Tuning a minibinder against a clostridial MPN domain protein

The starting design is a 67-residue minibinder with two helices joined by a loop, and it has no reliable placement on its target, an MPN domain-containing protein from Clostridia. All structures and binding effects described here are computed, and nothing has been measured.

The target sequence, which may be one domain of the protein: MSLLSTAALLEEQILDSPQAVVELMAKELSQYDREVFCILNMKNNGQIINMNLVSVGTINASLVIPMEVFKSSILANASAIIGLHNHPSGNVKPSKEDMIVTRKRQKCGQLLGIELLDHIIVGGTNGKMLNMTGRMDWER

The starting binder: MTPQERLLRKIQRNIERVQAYKREVEAKIAANGGEENEEAYPDALILREVKMFIRFLRRLYAEVANQ

This is the structural model for those sequences.
Amino acid sequence: MSLLSTAALLEEQILDSPQAVVELMAKELSQYDREVFCILNMKNNGQIINMNLVSVGTINASLVIPMEVFKSSILANASAIIGLHNHPSGNVKPSKEDMIVTRKRQKCGQLLGIELLDHIIVGGTNGKMLNMTGRMDWER
Amino acid sequence: MTPQERLLRKIQRNIERVQAYKREVEAKIAANGGEENEEAYPDALILREVKMFIRFLRRLYAEVANQ
Repeated sequence: MSLLSTAALLEEQILDSPQAVVELMAKELSQYDREVFCILNMKNNGQIINMNLVSVGTINASLVIPMEVFKSSILANASAIIGLHNHPSGNVKPSKEDMIVTRKRQKCGQLLGIELLDHIIVGGTNGKMLNMTGRMDWER
Repeated sequence: MTPQERLLRKIQRNIERVQAYKREVEAKIAANGGEENEEAYPDALILREVKMFIRFLRRLYAEVANQ
């Protein structure tokens, strides 16, 4: 399954469970040998509108500026987003830069009325995930 | 209201919110003795990002309006 196939399933409303979508995207991201950063745009009722691939192959996903993160969200008229990126190493511990950037994106979302519900770091093939804000309550 | 008009209204509202935040950051910098004071340096970086974000939102507005 590819990110493009996942995006198509979302547009066809075949995948409608937010938890199932996050789990599928985490599985897809875990297969990349470089950092990939995606967001899920969401309605105020919690349904997922679409997925946007923000960057592929950058040295560090935390370098993506807020404008590039929220562009698709504004255009989709999203009320909230979930961010995801992988660490190819398998280590899901956030760096200092990951923490700083997530706080900036959270503040930016508050200003835009597009809430950042959580940011998820995906390990490589080890199946680990980390919810950076803890707002999406599920098992590690 | 059309979907385009609704989106334009939302973008304009976002511009106004970010402009208000810009003024808050400017006031904080002024209270700390200006942009070159080290206590104001992190806020000066924030101010630069906020200004770029406003410019981005205005460009986005124009793009949507031309559809």

Mutations are always in the binder. Each variant is made from the best design so far and compared with it.

What happens with Asn14 to Phe, at a first-helix position that has no established contacts? The variant is far more likely to bind, by the model, and becomes the best design so far. The binder now takes a definite position, with Phe14 against the target's Ile74 and Leu112. A large nonpolar ring probably anchors it by covering a hydrophobic patch that a small polar amide suits poorly.

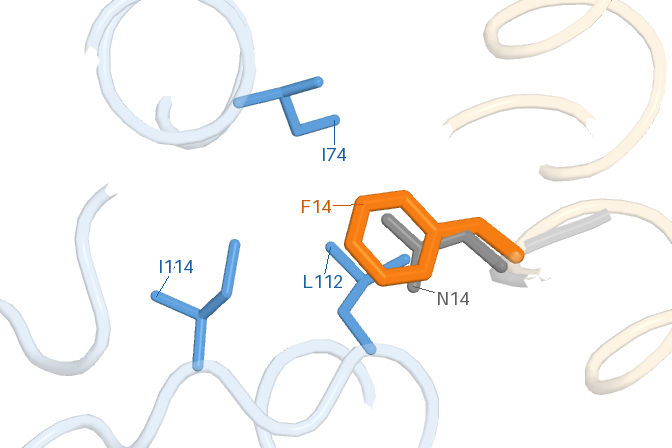
Asn14 to Phe, with the old side chain gray, the new one orange, and target residues Ile74, Leu112 and Ile114 blue. Only one of the repeated predictions is pictured each time, with dashes for its possible hydrogen bonds; the description keeps to bonds found in a majority of the models.

How does Glu63 to Gln fare, given that this second-helix glutamate forms a salt bridge with the target's Lys71? It is expected to hurt, so Glu63 stays. Glutamine only grazes the lysine. The two side chains are similar in size, which points to the negative charge as the useful feature.

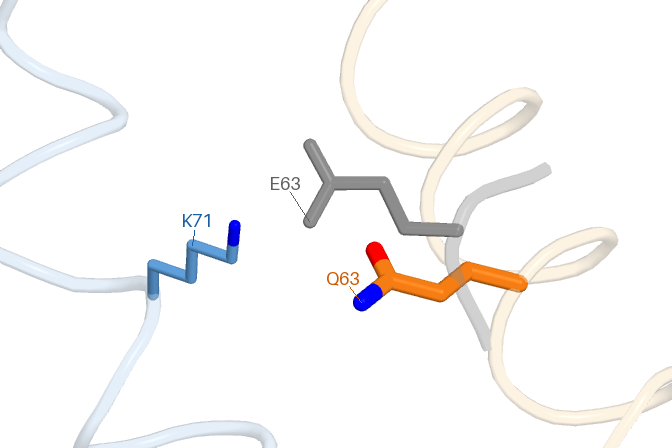
Glu63 to Gln beside the target's Lys71.

Phe56, in the second helix, rests on the target's Met67, Glu68 and Lys71. What does Phe56 to Val do? Predicted binding is far worse, and the binder loses its settled position. Valine is probably too short to span the surface that the ring covers.

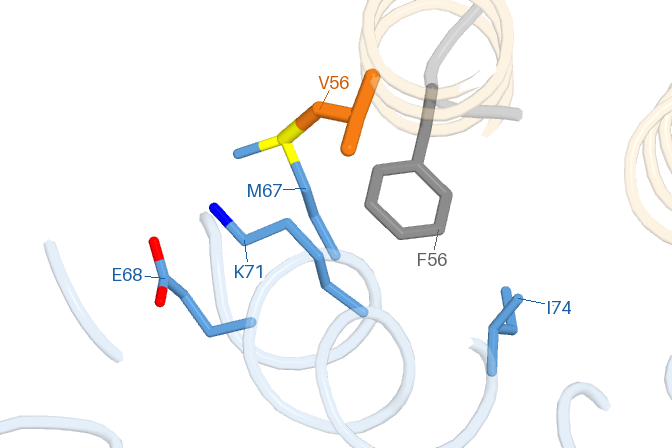
Phe56 to Val with target residues Met67, Glu68, Lys71 and Ile74.

What about Lys10 to Leu, Arg17 to Trp and Leu60 to Ile together? On the target, Lys10 hydrogen-bonds to Asn77, Arg17 hydrogen-bonds to the Leu112 backbone, and Leu60 lies against Lys71 and Ile74. This variant is far inferior by the score and cannot be placed reliably. Losing the polar tips of lysine and arginine may matter, though the three effects cannot be separated.

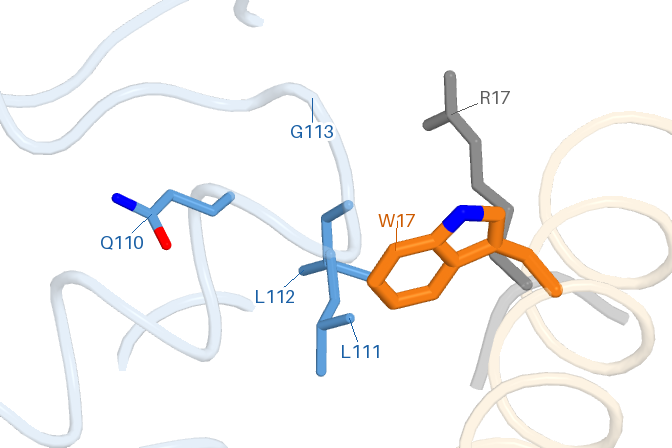
Arg17 to Trp, laid onto the earlier design's pose, near target residues Gln110 through Gly113.

How do the charge-preserving mutations Lys10 to Arg, Arg17 to Lys and Glu49 to Asp compare? Lys10 and Arg17 bond to the target's Asn77 and Leu112 backbone, while Glu49 forms a salt bridge with its Lys104. The set is expected to hurt greatly. Arg10 keeps the Asn77 bond and adds one to the target's Ala78 backbone, but Lys17 only brushes its Leu111, and Asp49 meets its Ile65 with no salt bridge. The binder's Tyr41 gains contact with Lys104, while its Phe56 and Arg59 lose the target's Glu68 and its Leu57 loses Leu112. Reach and shape seem to matter alongside charge.

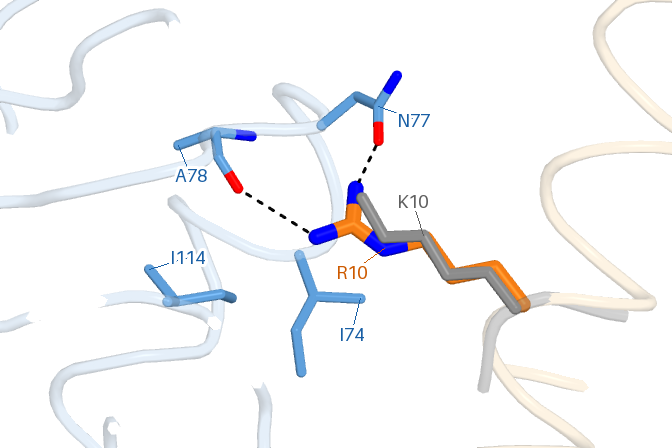
Lys10 to Arg with target residues Ile74, Asn77, Ala78 and Ile114.

What does Arg17 to Ile do alone, replacing the side chain that bonds to the target's Leu112 backbone? By the model, binding becomes far less likely. No dependable arrangement emerges, plausibly because a short, branched hydrocarbon cannot supply that hydrogen bond.

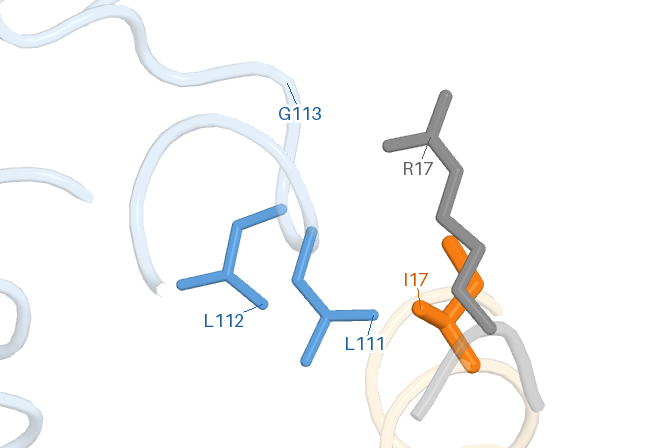
Arg17 to Ile near target residues Leu111, Leu112 and Gly113.

The binder's Leu7 touches the target's Ile74, its Leu57 touches the target's Leu112, and its Phe14 touches both. What follows from Leu7 to Val, Phe14 to Leu and Leu57 to Ser? The variant is predicted to bind far worse and has no clear placement. All three side chains shrink and one turns polar, probably leaving the hydrophobic patch poorly covered.

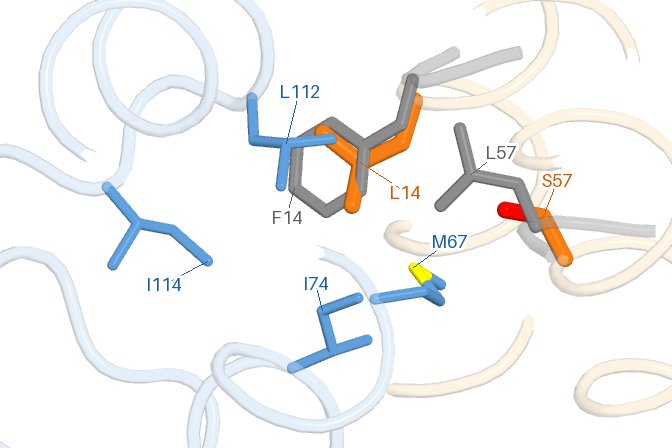
Phe14 to Leu and Leu57 to Ser with target residues Met67, Ile74, Leu112 and Ile114.

How do Lys10 to Val, Phe56 to Met and Glu63 to Leu fare? On the target, Lys10 bonds to Asn77, Phe56 covers Met67, Glu68 and Lys71, and Glu63 pairs with Lys71. The result is far inferior by the score, and the binder's position becomes uncertain. Removing polar links along with a broad ring may take away too much support.

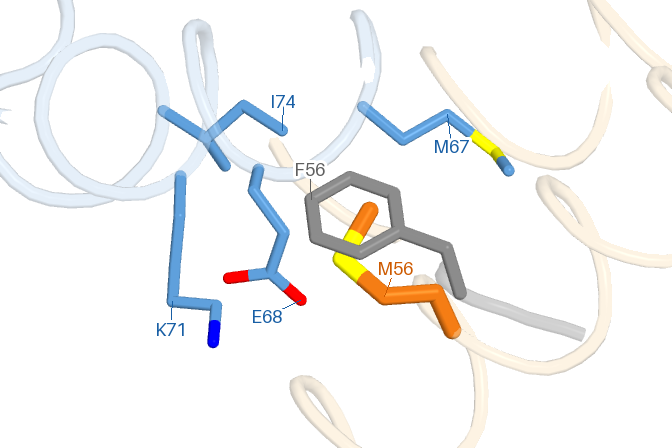
Phe56 to Met with target residues Met67, Glu68, Lys71 and Ile74.

What comes of Arg17 to Lys, Arg59 to Trp and Leu60 to Asn? Arg17 bonds to the target's Leu112 backbone, Arg59 forms a salt bridge with its Glu68, and Leu60 sits on its Lys71 and Ile74. Together they are expected to hurt badly, and no convincing complex forms. A polar amide probably suits Ile74 poorly, but any of the three could be responsible.

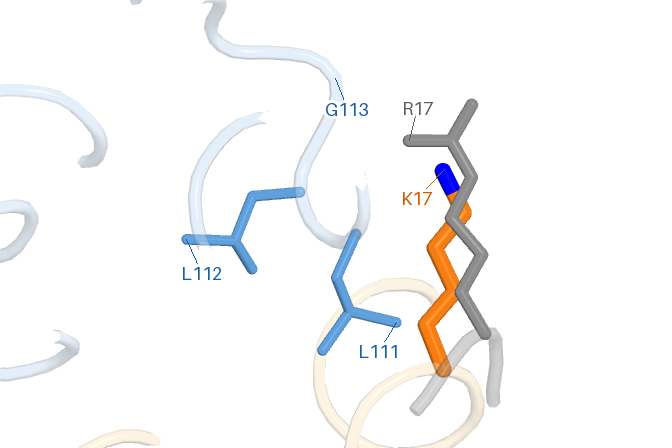
Arg17 to Lys near target residues Leu111, Leu112 and Gly113.

And Arg17 to Met, which puts a long, uncharged chain where arginine bonds to the target's Leu112 backbone? The model finds this variant far less likely to bind and cannot place it with confidence. Taken with the isoleucine result, this suggests that arginine's charged, hydrogen-bonding tip supplies something a nonpolar chain cannot.

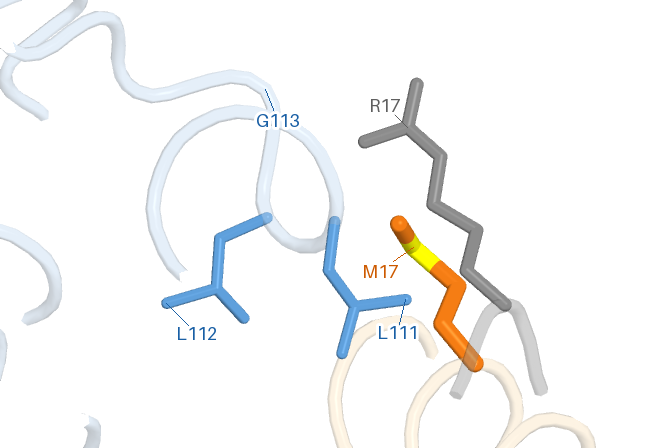
Arg17 to Met near target residues Leu111, Leu112 and Gly113.

What is the effect of Phe56 to Trp, enlarging the ring that lies on the target's Met67, Glu68 and Lys71? The variant is predicted to bind worse. Tryptophan keeps those partners, reaches the target's Ile74 and hydrogen-bonds to Glu68, while the binder's Arg59 loses its salt bridge to Glu68. The extra bulk may disturb the surrounding fit despite the added contacts. The best design so far still carries only Asn14 to Phe.

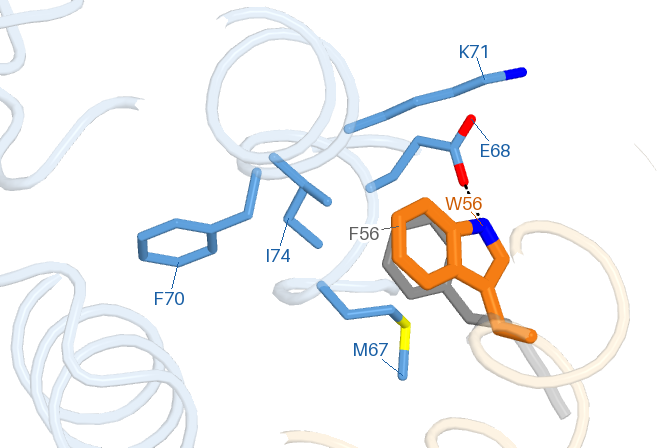
Phe56 to Trp with target residues Met67, Glu68, Phe70, Lys71 and Ile74.

What happens with Gln19 to Glu and Ile29 to Val in the first helix, plus Ile46 to Ser in the loop? None of the old residues touches the target steadily. The variant is far superior by the score, and all three mutations are carried forward. Ser46 only grazes the target's Lys104, and the other two still lack steady contacts, but the binder's Leu45 now settles on the target's Lys104 and Cys108. Arg17 shifts its bond from the target's Leu112 backbone to that of Leu111, and Arg59 loses its bridge to the target's Glu68. A better-seated loop may be the reason, though the mutated residues' own contacts do not explain the gain.

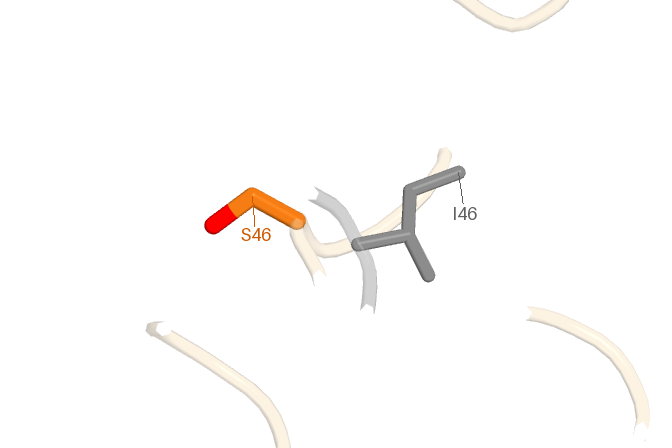
Ile46 to Ser, with no target residue close enough to be drawn.

How does Leu45 to Asp fare, with this loop leucine now resting on the target's Lys104 and Cys108? It is expected to hurt severely. Aspartate makes only glancing contact with the target's Lys107, and the binder's Met52 leaves the target's Ile65. Despite the nearby positive charges, this spot seems to need a nonpolar side chain against the cysteine and the lysine's hydrocarbon stem.

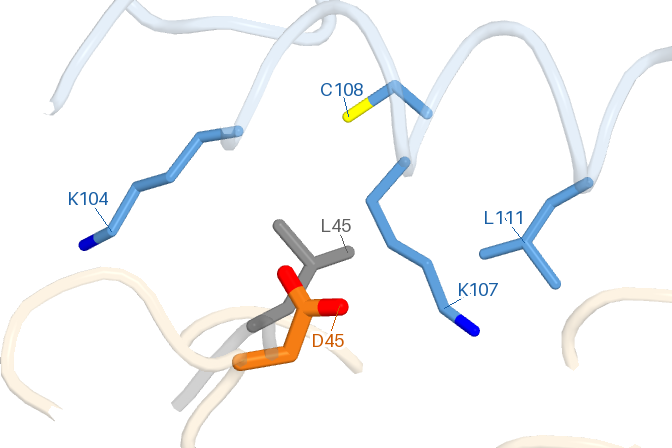
Leu45 to Asp with target residues Lys104, Lys107, Cys108 and Leu111.

What about Asp43 to Glu, Phe53 to Lys and Glu63 to Asn? Asp43 touches the target's Arg103, Phe53 nestles among its Met67, Cys108, Leu111 and Leu112, and Glu63 pairs with its Lys71. Binding is far less likely, by the model, and no clear binding position remains. Putting a charge into that hydrophobic cluster is a likely cost, perhaps compounded by the missing salt bridge.

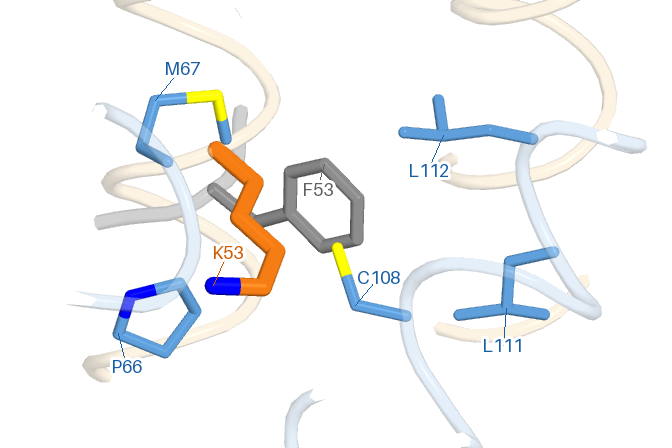
Phe53 to Lys with target residues Pro66, Met67, Cys108, Leu111 and Leu112.

The binder's Val18 and Val64 lightly touch the target's Leu111 and Leu75 respectively, and its Glu49 lies along the target's Lys104 in a salt bridge. What do Val18 to Leu, Glu49 to Arg and Val64 to Ile do? Predicted binding is far worse, with no trustworthy placement. Repulsion between Arg49 and Lys104 is plausible, although the two enlarged nonpolar residues may contribute.

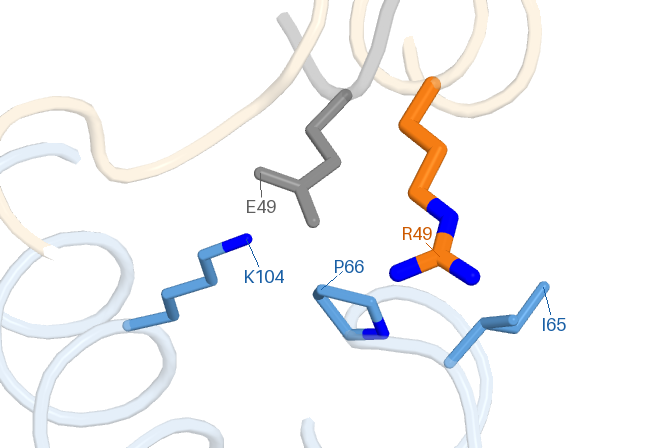
Glu49 to Arg with target residues Ile65, Pro66 and Lys104.

How do Val18 to Ile, Tyr21 to Trp and Phe53 to Met work together? All three old residues meet the target's Leu111, Val18 only faintly. Tyr21 also touches its Lys107, and Phe53 its Met67, Cys108 and Leu112. By the score, the variant is far inferior. Ile18 presses on Leu111 and Trp21 keeps tyrosine's partners, while the binder's Arg17 gains a bond to the Leu112 backbone and its Leu57 reaches Met67. Met53, however, loses both target leucines, which may outweigh those gains.

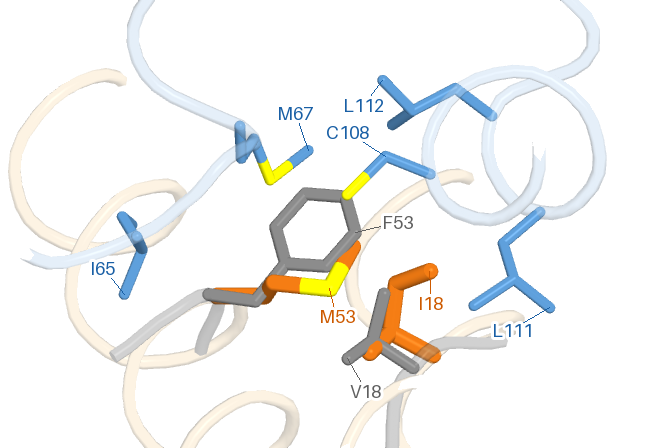
Phe53 to Met and Val18 to Ile with target residues Met67, Cys108, Leu111 and Leu112.

What follows from Asp43 to Leu, Met52 to Glu and Phe53 to Leu? Asp43 touches the target's Arg103, Met52 its Ile65, and Phe53 its Met67, Cys108, Leu111 and Leu112. The combination is expected to hurt. Leu43 has no steady partner, Glu52 just brushes Met67, and Leu53 retains only Met67. The binder's Ala44 gains contact with the target's Lys107, apparently too little to offset the lost packing.

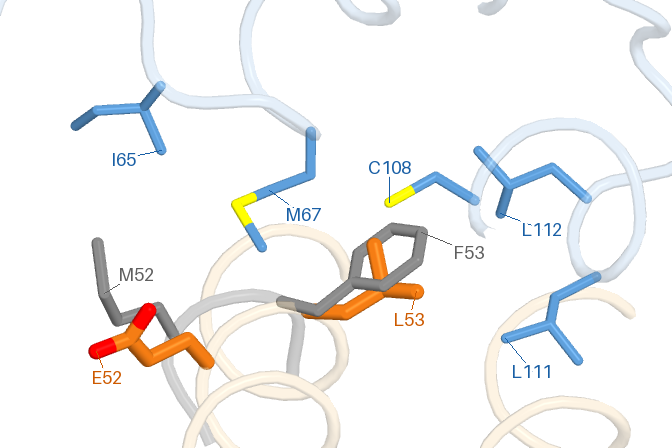
Phe53 to Leu and Met52 to Glu with target residues Ile65, Met67, Cys108, Leu111 and Leu112.

Arg17 bonds to the target's Leu111 backbone, Asp43 touches its Arg103, and Glu49 pairs with its Lys104. What comes of Arg17 to Phe, Asp43 to Glu and Glu49 to Phe? This variant is less likely to bind, by the model. Phe17 and Glu43 merely skim the target's Leu111 and Lys107 respectively, while Phe49 lies on its Pro66, Met67 and Cys108. The binder's Met52 loses the target's Ile65. The new nonpolar contacts probably fail to repay the lost polar ones.

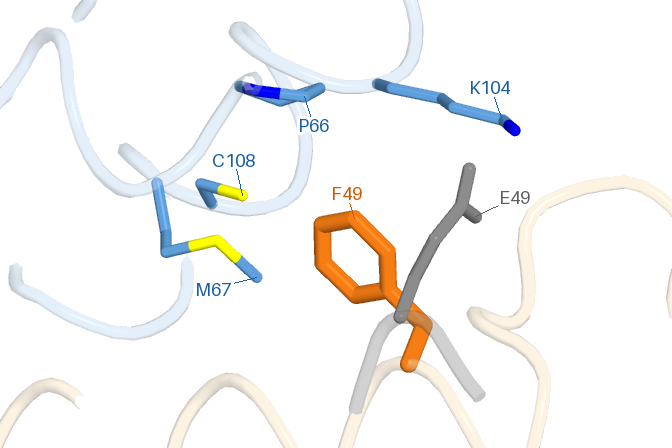
Glu49 to Phe with target residues Pro66, Met67, Lys104 and Cys108.

What does Phe53 to Leu do alone, where the ring meets the target's Met67, Cys108, Leu111 and Leu112? The variant is predicted to bind worse. Leucine reaches only Met67, suggesting that this site needs the ring's breadth as well as its nonpolar character.

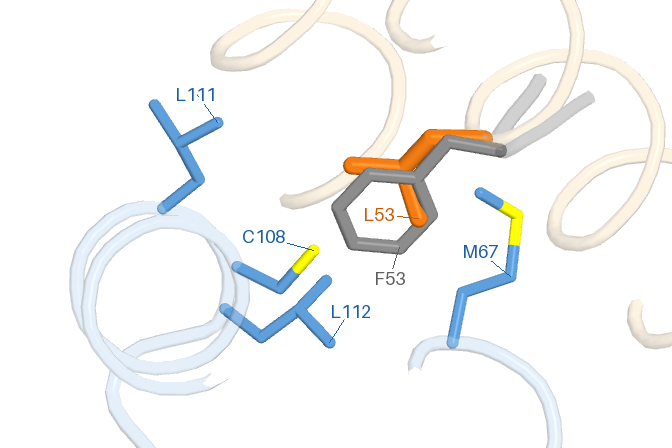
Phe53 to Leu with target residues Met67, Cys108, Leu111 and Leu112.

The best design overall carries Asn14 to Phe, Gln19 to Glu, Ile29 to Val and Ile46 to Ser. It is predicted to bind far better than the start, with a confidently modelled interface.

Its sequence: MTPQERLLRKIQRFIERVEAYKREVEAKVAANGGEENEEAYPDALSLREVKMFIRFLRRLYAEVANQ

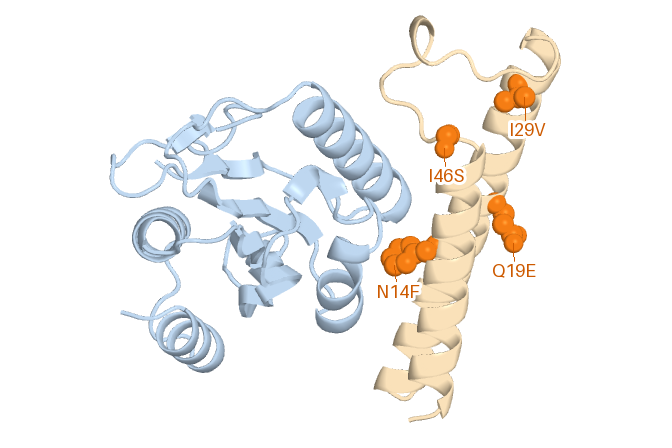
The final complex, with the target pale blue, the binder pale orange, and side chains that differ from the start as orange spheres.

The predictions favor a binder that covers the target's hydrophobic surface with well-sized nonpolar side chains. Phe14 lies on the target's Ile74 and Leu112, Phe53 spans its Met67, Cys108, Leu111 and Leu112, and Phe56 covers its Met67, Glu68, Lys71 and Ile74. Single mutations support phenylalanine at all three positions, and also support Leu45 against the target's Lys104 and Cys108. The binder's Leu7, Ile11, Tyr21, Asp43, Met52 and Leu60 extend the contact surface, though none is tested alone.

Around this core, the predictions favor Arg17 bonding to the target's backbone and Glu63 pairing with its Lys71. The links from Lys10 to the target's Asn77 and from Glu49 to its Lys104 also look useful, on evidence from combined mutations only. Glu19, Val29 and Ser46 are favored as a group despite hardly meeting the target. The predictions argue against shrinking the core rings, enlarging Phe56 to tryptophan, placing charges on nonpolar contacts, and stripping the charged tips from Arg17 or Glu63.